# Shaping an antibody Fv against a bacterial helix-turn-helix protein

The target is a bacterial helix-turn-helix protein: MNNDLEILGDNIRIERAKRKLTQEQLAEMCGSMSGQHLGKIEKGEIDIRTTTLFAILRALDCDLKDLIDLRGEKNGKS

The starting Fv, with VH and VL each numbered sequentially: VH: QVQLVQSGAEVKKPGASVKVSCKAFGYTFTDHFIHWVRQAPGQGLEWVGWILPNLDITRYAQKFQGRVTMTRDTSISTAYMELSRLRSDDTAVYYCARTGHDGGDLKISWGQGTMVTVSS VL: DIQMTQSPSSVSASVGDRVTIACQASQYIDDFLNWYQQRPGKAPQLLIYAASNLASGVPSRFSGSGSGTDFTLTINSLQPEDFATYYCQQVLVIPYTFGGGTKLEIK

Here is the predicted structure of the unmutated complex.
Amino acid sequence: MNNDLEILGDNIRIERAKRKLTQEQLAEMCGSMSGQHLGKIEKGEIDIRTTTLFAILRALDCDLKDLIDLRGEKNGKS
Amino acid sequence: QVQLVQSGAEVKKPGASVKVSCKAFGYTFTDHFIHWVRQAPGQGLEWVGWILPNLDITRYAQKFQGRVTMTRDTSISTAYMELSRLRSDDTAVYYCARTGHDGGDLKISWGQGTMVTVSS
Amino acid sequence: DIQMTQSPSSVSASVGDRVTIACQASQYIDDFLNWYQQRPGKAPQLLIYAASNLASGVPSRFSGSGSGTDFTLTINSLQPEDFATYYCQQVLVIPYTFGGGTKLEIK
Repeated sequence: MNNDLEILGDNIRIERAKRKLTQEQLAEMCGSMSGQHLGKIEKGEIDIRTTTLFAILRALDCDLKDLIDLRGEKNGKS
Repeated sequence: QVQLVQSGAEVKKPGASVKVSCKAFGYTFTDHFIHWVRQAPGQGLEWVGWILPNLDITRYAQKFQGRVTMTRDTSISTAYMELSRLRSDDTAVYYCARTGHDGGDLKISWGQGTMVTVSS
Repeated sequence: DIQMTQSPSSVSASVGDRVTIACQASQYIDDFLNWYQQRPGKAPQLLIYAASNLASGVPSRFSGSGSGTDFTLTINSLQPEDFATYYCQQVLVIPYTFGGGTKLEIK
């Protein structure tokens, strides 16, 4: 629940930081989102739409499993 | 106030290259994307690509891949778009545009446009 | 690529009229859609972002609606300065494709 959103948000932050993107820059790659709004997503404060999640994945050029693995007990927890 | 000033009109022959410049004022140039959009005479708008100046990251529309190069010089706050192997259907006004969320609202500031004419 | 289809391609109207312009995406784009106004000889200007948000400084007679694939720009009580060409643009997936435009002309 809230922990899943926090795990997703933290992994978005990690993958963004690896690419040296600011929150505003990643948010702009996702269309109409502000960096402030992305900041809330990264803190797990927002239950995002699936289309928003897909926009983030495309912008980061990563797979969903890089951001969250709800079924895996190896390398991931939910 | 954000302002983008583009280089002047160009006339080119088929097969040549053109490089259009876009000098930015009134914001931190490295923090924001510069998009390039073109418009053939009497036609609609076509997205060409963007550059993120601080990381020198680019993305291009597939139809321009291999012919377009977007660069920048951060010391003079200037973005560039170069289009090679020009054809007559590359005749268009080329715009640069800066996007950002100033005060939480999306704002887009456009250059004045650069007419590129390709004629045989 | 996502195709954006605008209709009508042109419309004639009088000052004071209400005009609606449609934009349809070939794929689901949620609300990742911008509207622009372009006056002759000028660069485009942002009117609406995220399908329904008015850009700063845009008069309240402009409104946007829709989500998914079908979008509408509405101009209530046309003013002389509103005679221009209008474009939609999807901003979900590169290339960020524009609609073909709708030219709004004085009757």

All structures and outcomes here come from computational prediction, not from experiment.

## CDR-L1 and the flanking VH positions

The first variant has proline in place of VH Gly104 and arginine in place of VL Tyr28, which together seem to diminish affinity. In the starting design, VH Gly104 grazes target Ser34 and VL Tyr28 rests against target Thr51. The variant cannot be placed reliably on the target, so its contacts are unknown. Proline may restrict CDR-H3, or arginine may be repelled by target Arg49 nearby. The starting Fv remains the working design.

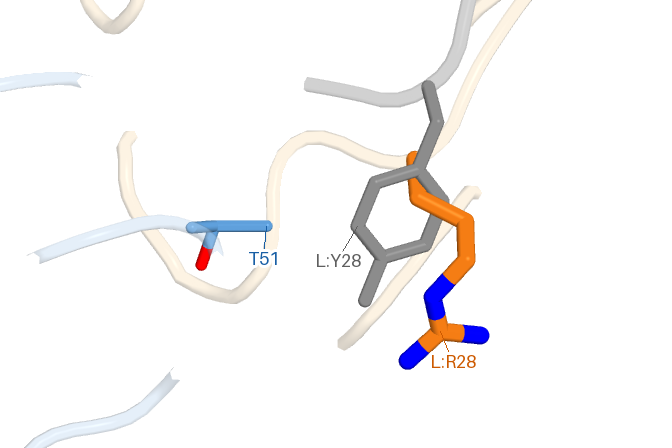
Arginine in place of VL Tyr28 near target Thr51, with the old side chain gray, the new one orange and the target blue. These views use one predicted model apiece and draw its polar contacts as dashes; the text follows the consensus of the predictions, so the two can differ.

The modeled complex suggests that tyrosine in place of VH Thr30, with threonine in place of VL Asp30, loosens binding. VH Thr30 only brushes target Gln25, whereas VL Asp30 forms a salt bridge with target Arg49 and a hydrogen bond with target Thr51. No dependable pose emerges for the variant. Losing the charge is a plausible cause, though the bulky tyrosine may contribute. Neither mutation is kept.

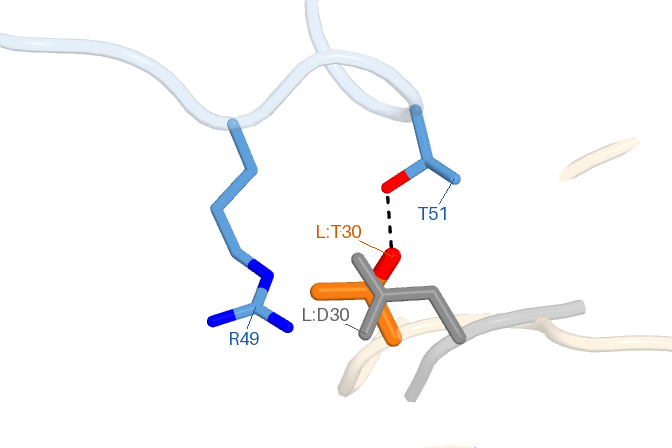
Threonine in place of VL Asp30, with target Arg49 and Thr51.

## The VH loops at target Lys20 and Gln25

Glutamine in place of VH Leu55 likely makes the Fv a much looser binder. The leucine lies against target Lys20, and without it the binding mode becomes uncertain. Lysine has a long hydrocarbon stem beneath its charged tip, which probably suits leucine better than a polar amide. The leucine stays.

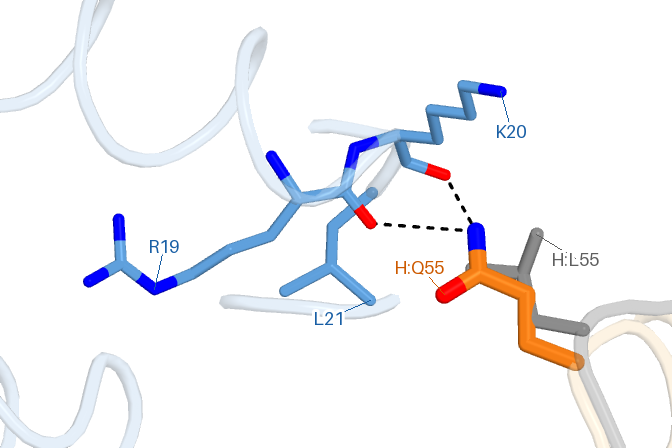
Glutamine in place of VH Leu55, with target Arg19, Lys20 and Leu21.

Glutamine in place of VH Asp31, with isoleucine in place of VL Val93, seems to enhance affinity. VH residue 31 goes from skimming target Gln25 to hydrogen bonding with it through its own backbone, so any effect of the new side chain may be indirect. VL Ile93 leans on target Arg58 as valine did, with a little more nonpolar surface to offer. Either could explain the gain, and both enter the working design.

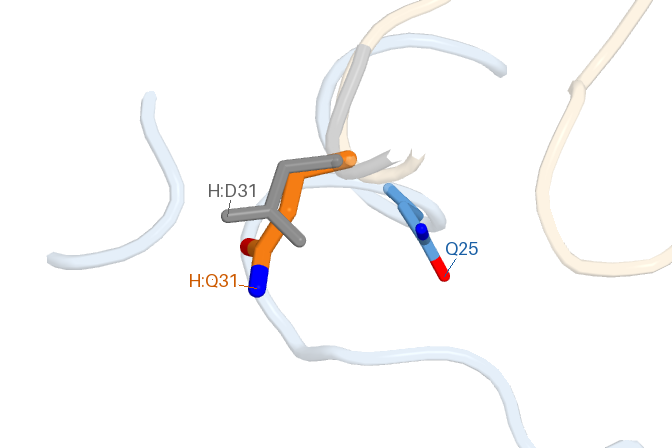
Glutamine in place of VH Asp31, with target Gln25.

## CDR-L1 and target Arg49

The model suggests that glycine in place of VL Asp31 leaves binding about the same. The aspartate's salt bridge to target Arg49 disappears, and glycine makes no lasting contact, but VL Tyr28 gains a hydrogen bond to that arginine. This may compensate, or the neighboring VL Asp30 may supply enough charge. The working design keeps VL Asp31.

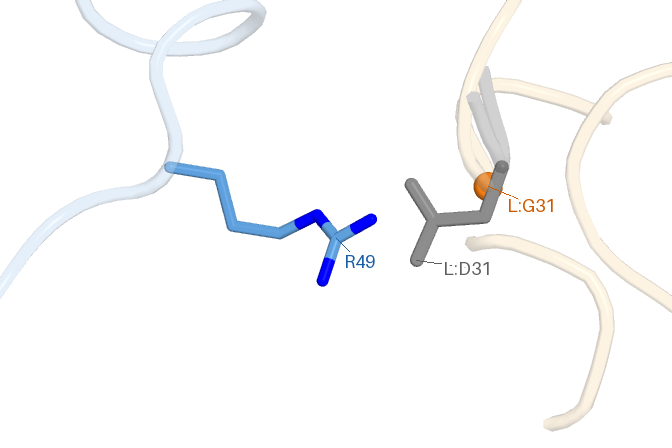
Glycine in place of VL Asp31, with target Arg49.

Tryptophan in place of VL Asp30, with tyrosine in place of VL Phe32, likely gives a far looser binder. In the working design, the aspartate holds target Arg49 and Thr51, while the phenylalanine sits against target Cys30 and Ala55. The variant has no trustworthy pose. Tryptophan cannot form the salt bridge, and either larger side chain might crowd the site. Both are discarded.

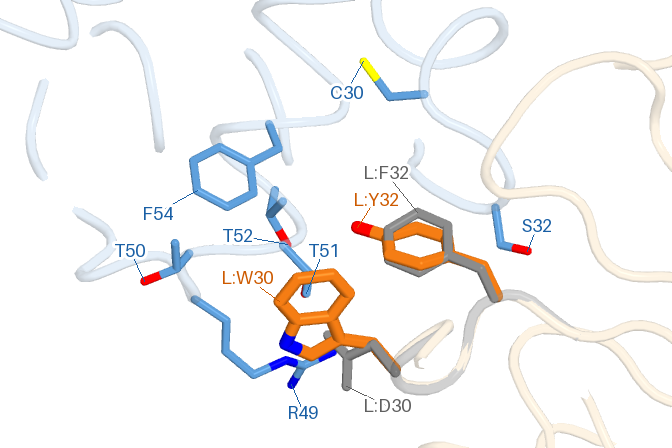
Tryptophan in place of VL Asp30 and tyrosine in place of VL Phe32, laid onto the earlier pose, with target residues including Cys30, Arg49 and Thr51.

## CDR-H3, CDR-L3 and their neighbors

Phenylalanine in place of VH His101 seems to leave affinity intact. Histidine's side-chain hydrogen bonds to target Glu24 and to the backbone of target Ser32 and Met33 are lost. The residue's own backbone still bonds to target Glu24, and the new ring still covers target Ser32, Met33 and Ser34. Ring packing may therefore matter more here than polarity. The mutation is not carried forward.

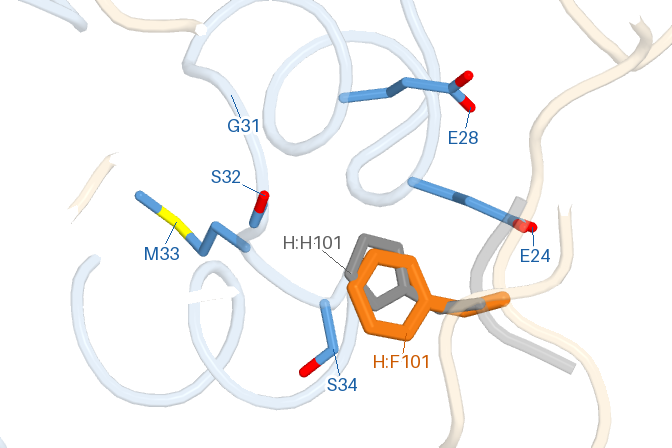
Phenylalanine in place of VH His101, with target residues including Glu24, Ser32, Met33 and Ser34.

Modeling suggests that glutamine in place of VH Leu52, with serine in place of VL Asn34, greatly loosens binding. The leucine presses against target Gln25, while the asparagine hardly reaches target Ser32. The new contacts cannot be read with confidence. Lost nonpolar packing is a reasonable suspect, although serine could also alter how the VL loops are supported. The working design is unchanged.

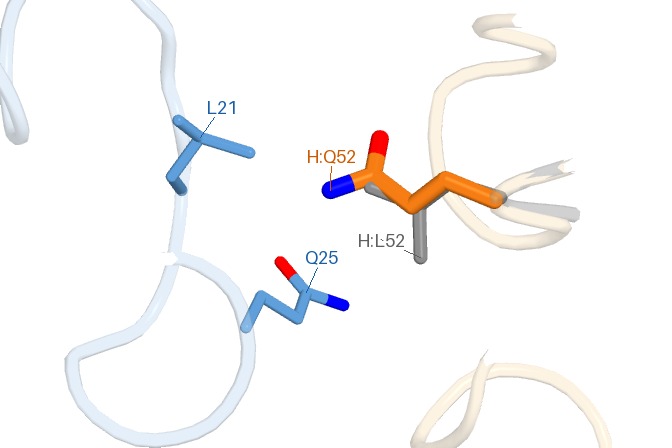
Glutamine in place of VH Leu52, laid onto the earlier pose, with target Leu21 and Gln25.

Isoleucine in place of VL Leu92 likely makes the Fv a looser binder. Leucine lightly touches target Thr51, Ala55 and Arg58, and isoleucine retains only the touch on Thr51. Branching closer to the backbone may fit less well, but such faint contacts explain little. Leucine is retained.

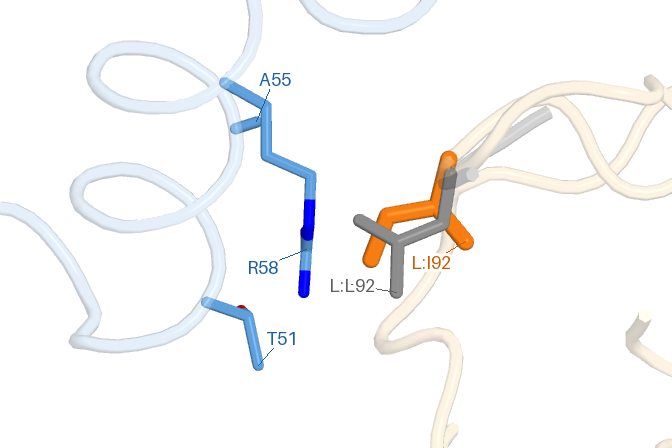
Isoleucine in place of VL Leu92, with target Thr51, Ala55 and Arg58.

Lysine in place of VH Phe33, with tyrosine in place of VL Val91, seems to diminish affinity sharply. The phenylalanine spans Gln25, Glu28 and Met29 on a target helix, and the valine fits against target Gly31. The prediction settles on no clear arrangement for the variant. Lysine gives up a broad aromatic face, and tyrosine may be too large for so close an approach to the target backbone. Neither is adopted.

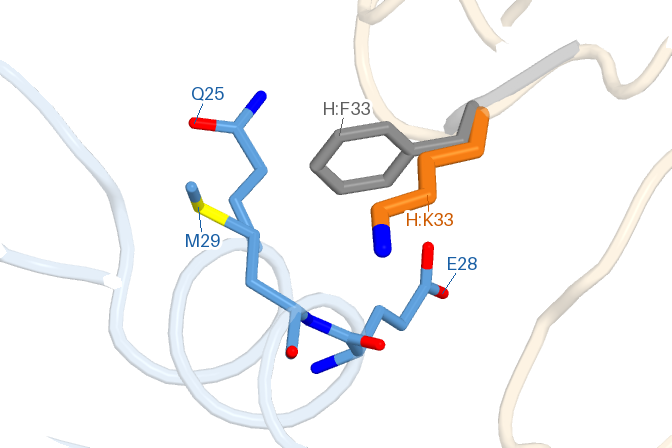
Lysine in place of VH Phe33, laid onto the earlier pose, with target Gln25, Glu28 and Met29.

The modeled complex suggests that tryptophan in place of VH His101, with aspartate in place of VH Gly104, tightens binding. Tryptophan keeps the backbone bond to target Glu24, the packing over target Ser32 to Ser34 and a hydrogen bond to the target Met33 backbone, while giving up histidine's other hydrogen bonds. Aspartate hydrogen bonds to target Ser34, where glycine only skirted target Ser34 and Gln36. The larger ring, the new bond or both may be responsible, and both mutations join the working design.

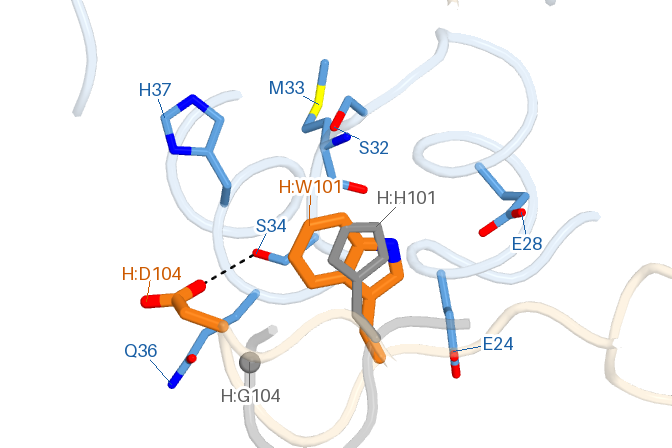
Tryptophan in place of VH His101 and aspartate in place of VH Gly104, with target residues including Glu24, Met33, Ser34 and Gln36.

## The VL loops near target Thr51 and Ser32

Tryptophan in place of VL Asp30, now with glutamine in place of VL Leu92, likely makes a much looser binder. In the working design, the aspartate pairs with target Arg49 and the leucine rests on target Thr51. The variant's placement is unresolved, and it is dropped. Every replacement of VL Asp30 has fared poorly, which points toward the salt bridge, though each came with another mutation.

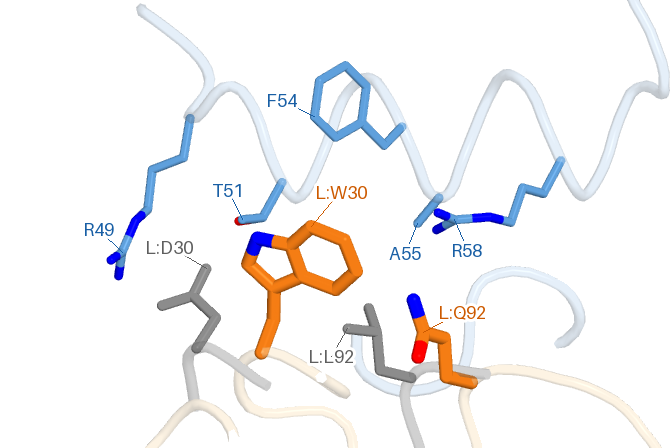
Tryptophan in place of VL Asp30 and glutamine in place of VL Leu92, with target residues including Arg49, Thr51 and Arg58.

Asparagine in place of VL Phe32 seems to enhance affinity. The ring, by now lying against target Gly31 and Thr51, gives way to a small amide that hydrogen bonds to the backbone of target Ser32. Loops often leave backbone groups free to bond, which may be why asparagine suits this spot. Elsewhere, VH His35 gains a hydrogen bond to target Glu28 and VH Trp101 settles against target Glu24, while VH Asn54 loses its bond to target Gln25. The mutation is carried forward.

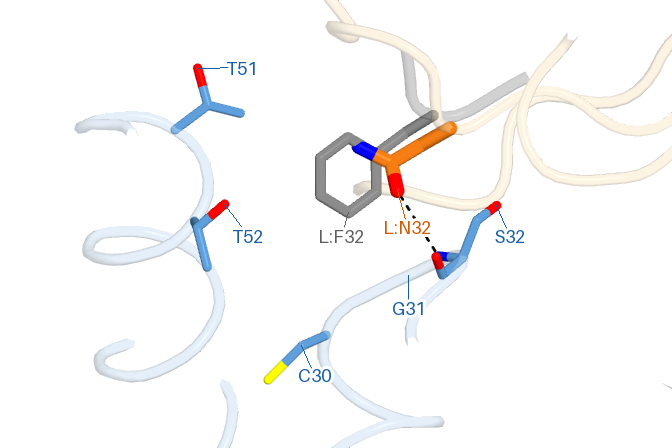
Asparagine in place of VL Phe32, with target residues including Gly31, Ser32 and Thr51.

## The target helix around Gln25

The model suggests that tyrosine in place of VH Phe33, with serine in place of VH Gly103, loosens binding substantially. Tyrosine preserves the packing on target Gln25, Glu28 and Met29 and adds a hydrogen bond to the Gln25 backbone. Serine finds no stable partner where glycine brushed target Ser34 and Gln36. Meanwhile, VH His35 loses its bond to target Glu28, and VH Trp101 its packing against target Glu24. Either mutation may be unsettling its neighbors by more than the added bond repays, and neither is kept.

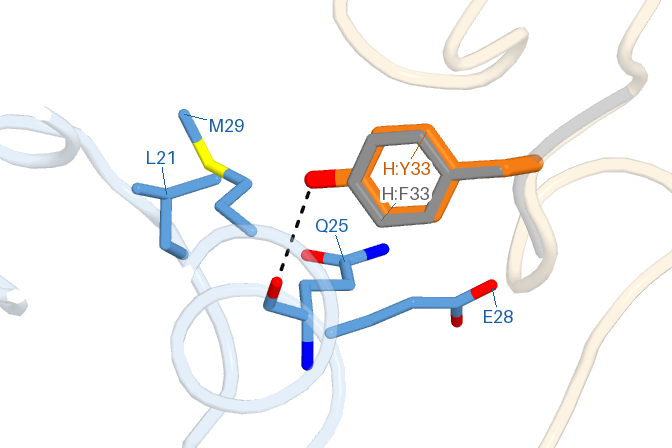
Tyrosine in place of VH Phe33, with target Leu21, Gln25, Glu28 and Met29.

Proline in place of VH Leu52, with phenylalanine in place of VL Tyr28, likely makes the Fv a far looser binder. Phenylalanine sits more closely on target Thr51 than tyrosine did, but proline scarcely reaches target Gln25, where leucine packed. VH Asn54 regains its hydrogen bond to that glutamine, while VH Gln31 loses its own and VH Asp104 no longer bonds to target Ser34. Proline may reshape CDR-H2 and shift the VH face, though its effect is not isolated. The pair is set aside.

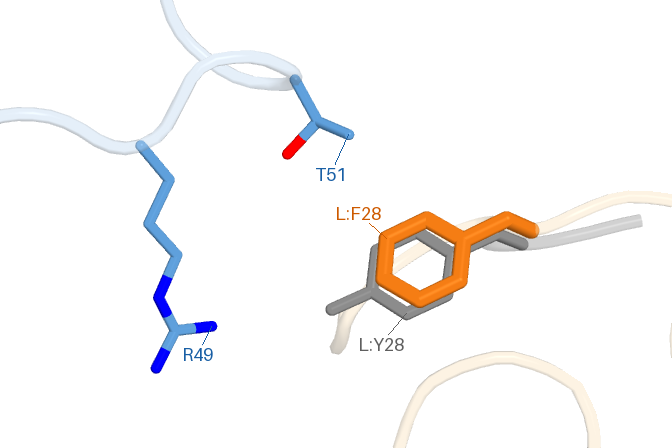
Phenylalanine in place of VL Tyr28, with target Arg49 and Thr51.

## The whole interface

The best design carries VH Gln31, Trp101 and Asp104 with VL Asn32 and Ile93. It has a confidently modeled interface and is predicted to bind far better than the starting Fv.

Its sequence is: VH: QVQLVQSGAEVKKPGASVKVSCKAFGYTFTQHFIHWVRQAPGQGLEWVGWILPNLDITRYAQKFQGRVTMTRDTSISTAYMELSRLRSDDTAVYYCARTGWDGDDLKISWGQGTMVTVSS VL: DIQMTQSPSSVSASVGDRVTIACQASQYIDDNLNWYQQRPGKAPQLLIYAASNLASGVPSRFSGSGSGTDFTLTINSLQPEDFATYYCQQVLIIPYTFGGGTKLEIK

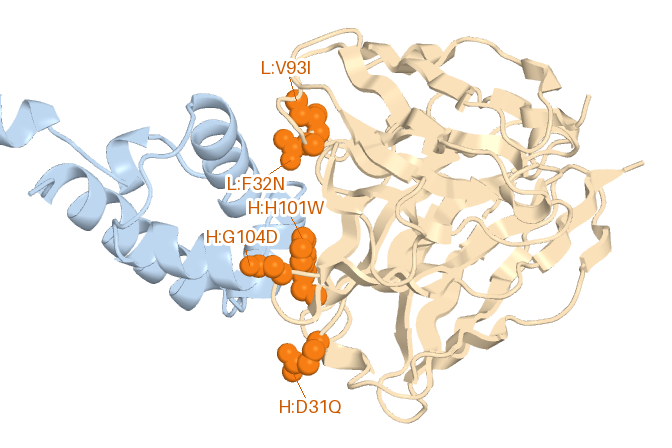
The final complex, with the target pale blue, the binder pale orange and the side chains that differ from the start as orange spheres.

Along target Lys20 to Met29, the predictions favor nonpolar packing from VH Phe33, Leu52 and Leu55, with the most direct evidence for Leu55. VH Trp50 on target Met29, and the hydrogen bonds from VH His35 and Thr99 to target Glu28, complete this face but are untested by mutation. At the target loop from Gly31 to Ser34, the favored combination is an aromatic ring at VH 101, aspartate at VH 104 and a small amide at VL 32. The predictions also support an acid at VL 30 for target Arg49, leucine at VL 92 for target Thr51, and the joint choice of VH Gln31 and VL Ile93.

They argue against glutamine at VH 55 and isoleucine at VL 92. Paired mutations caution, less firmly, against removing the charge at VL 30, enlarging VL 91, replacing VH Phe33 or Leu52, or putting proline at VH 104.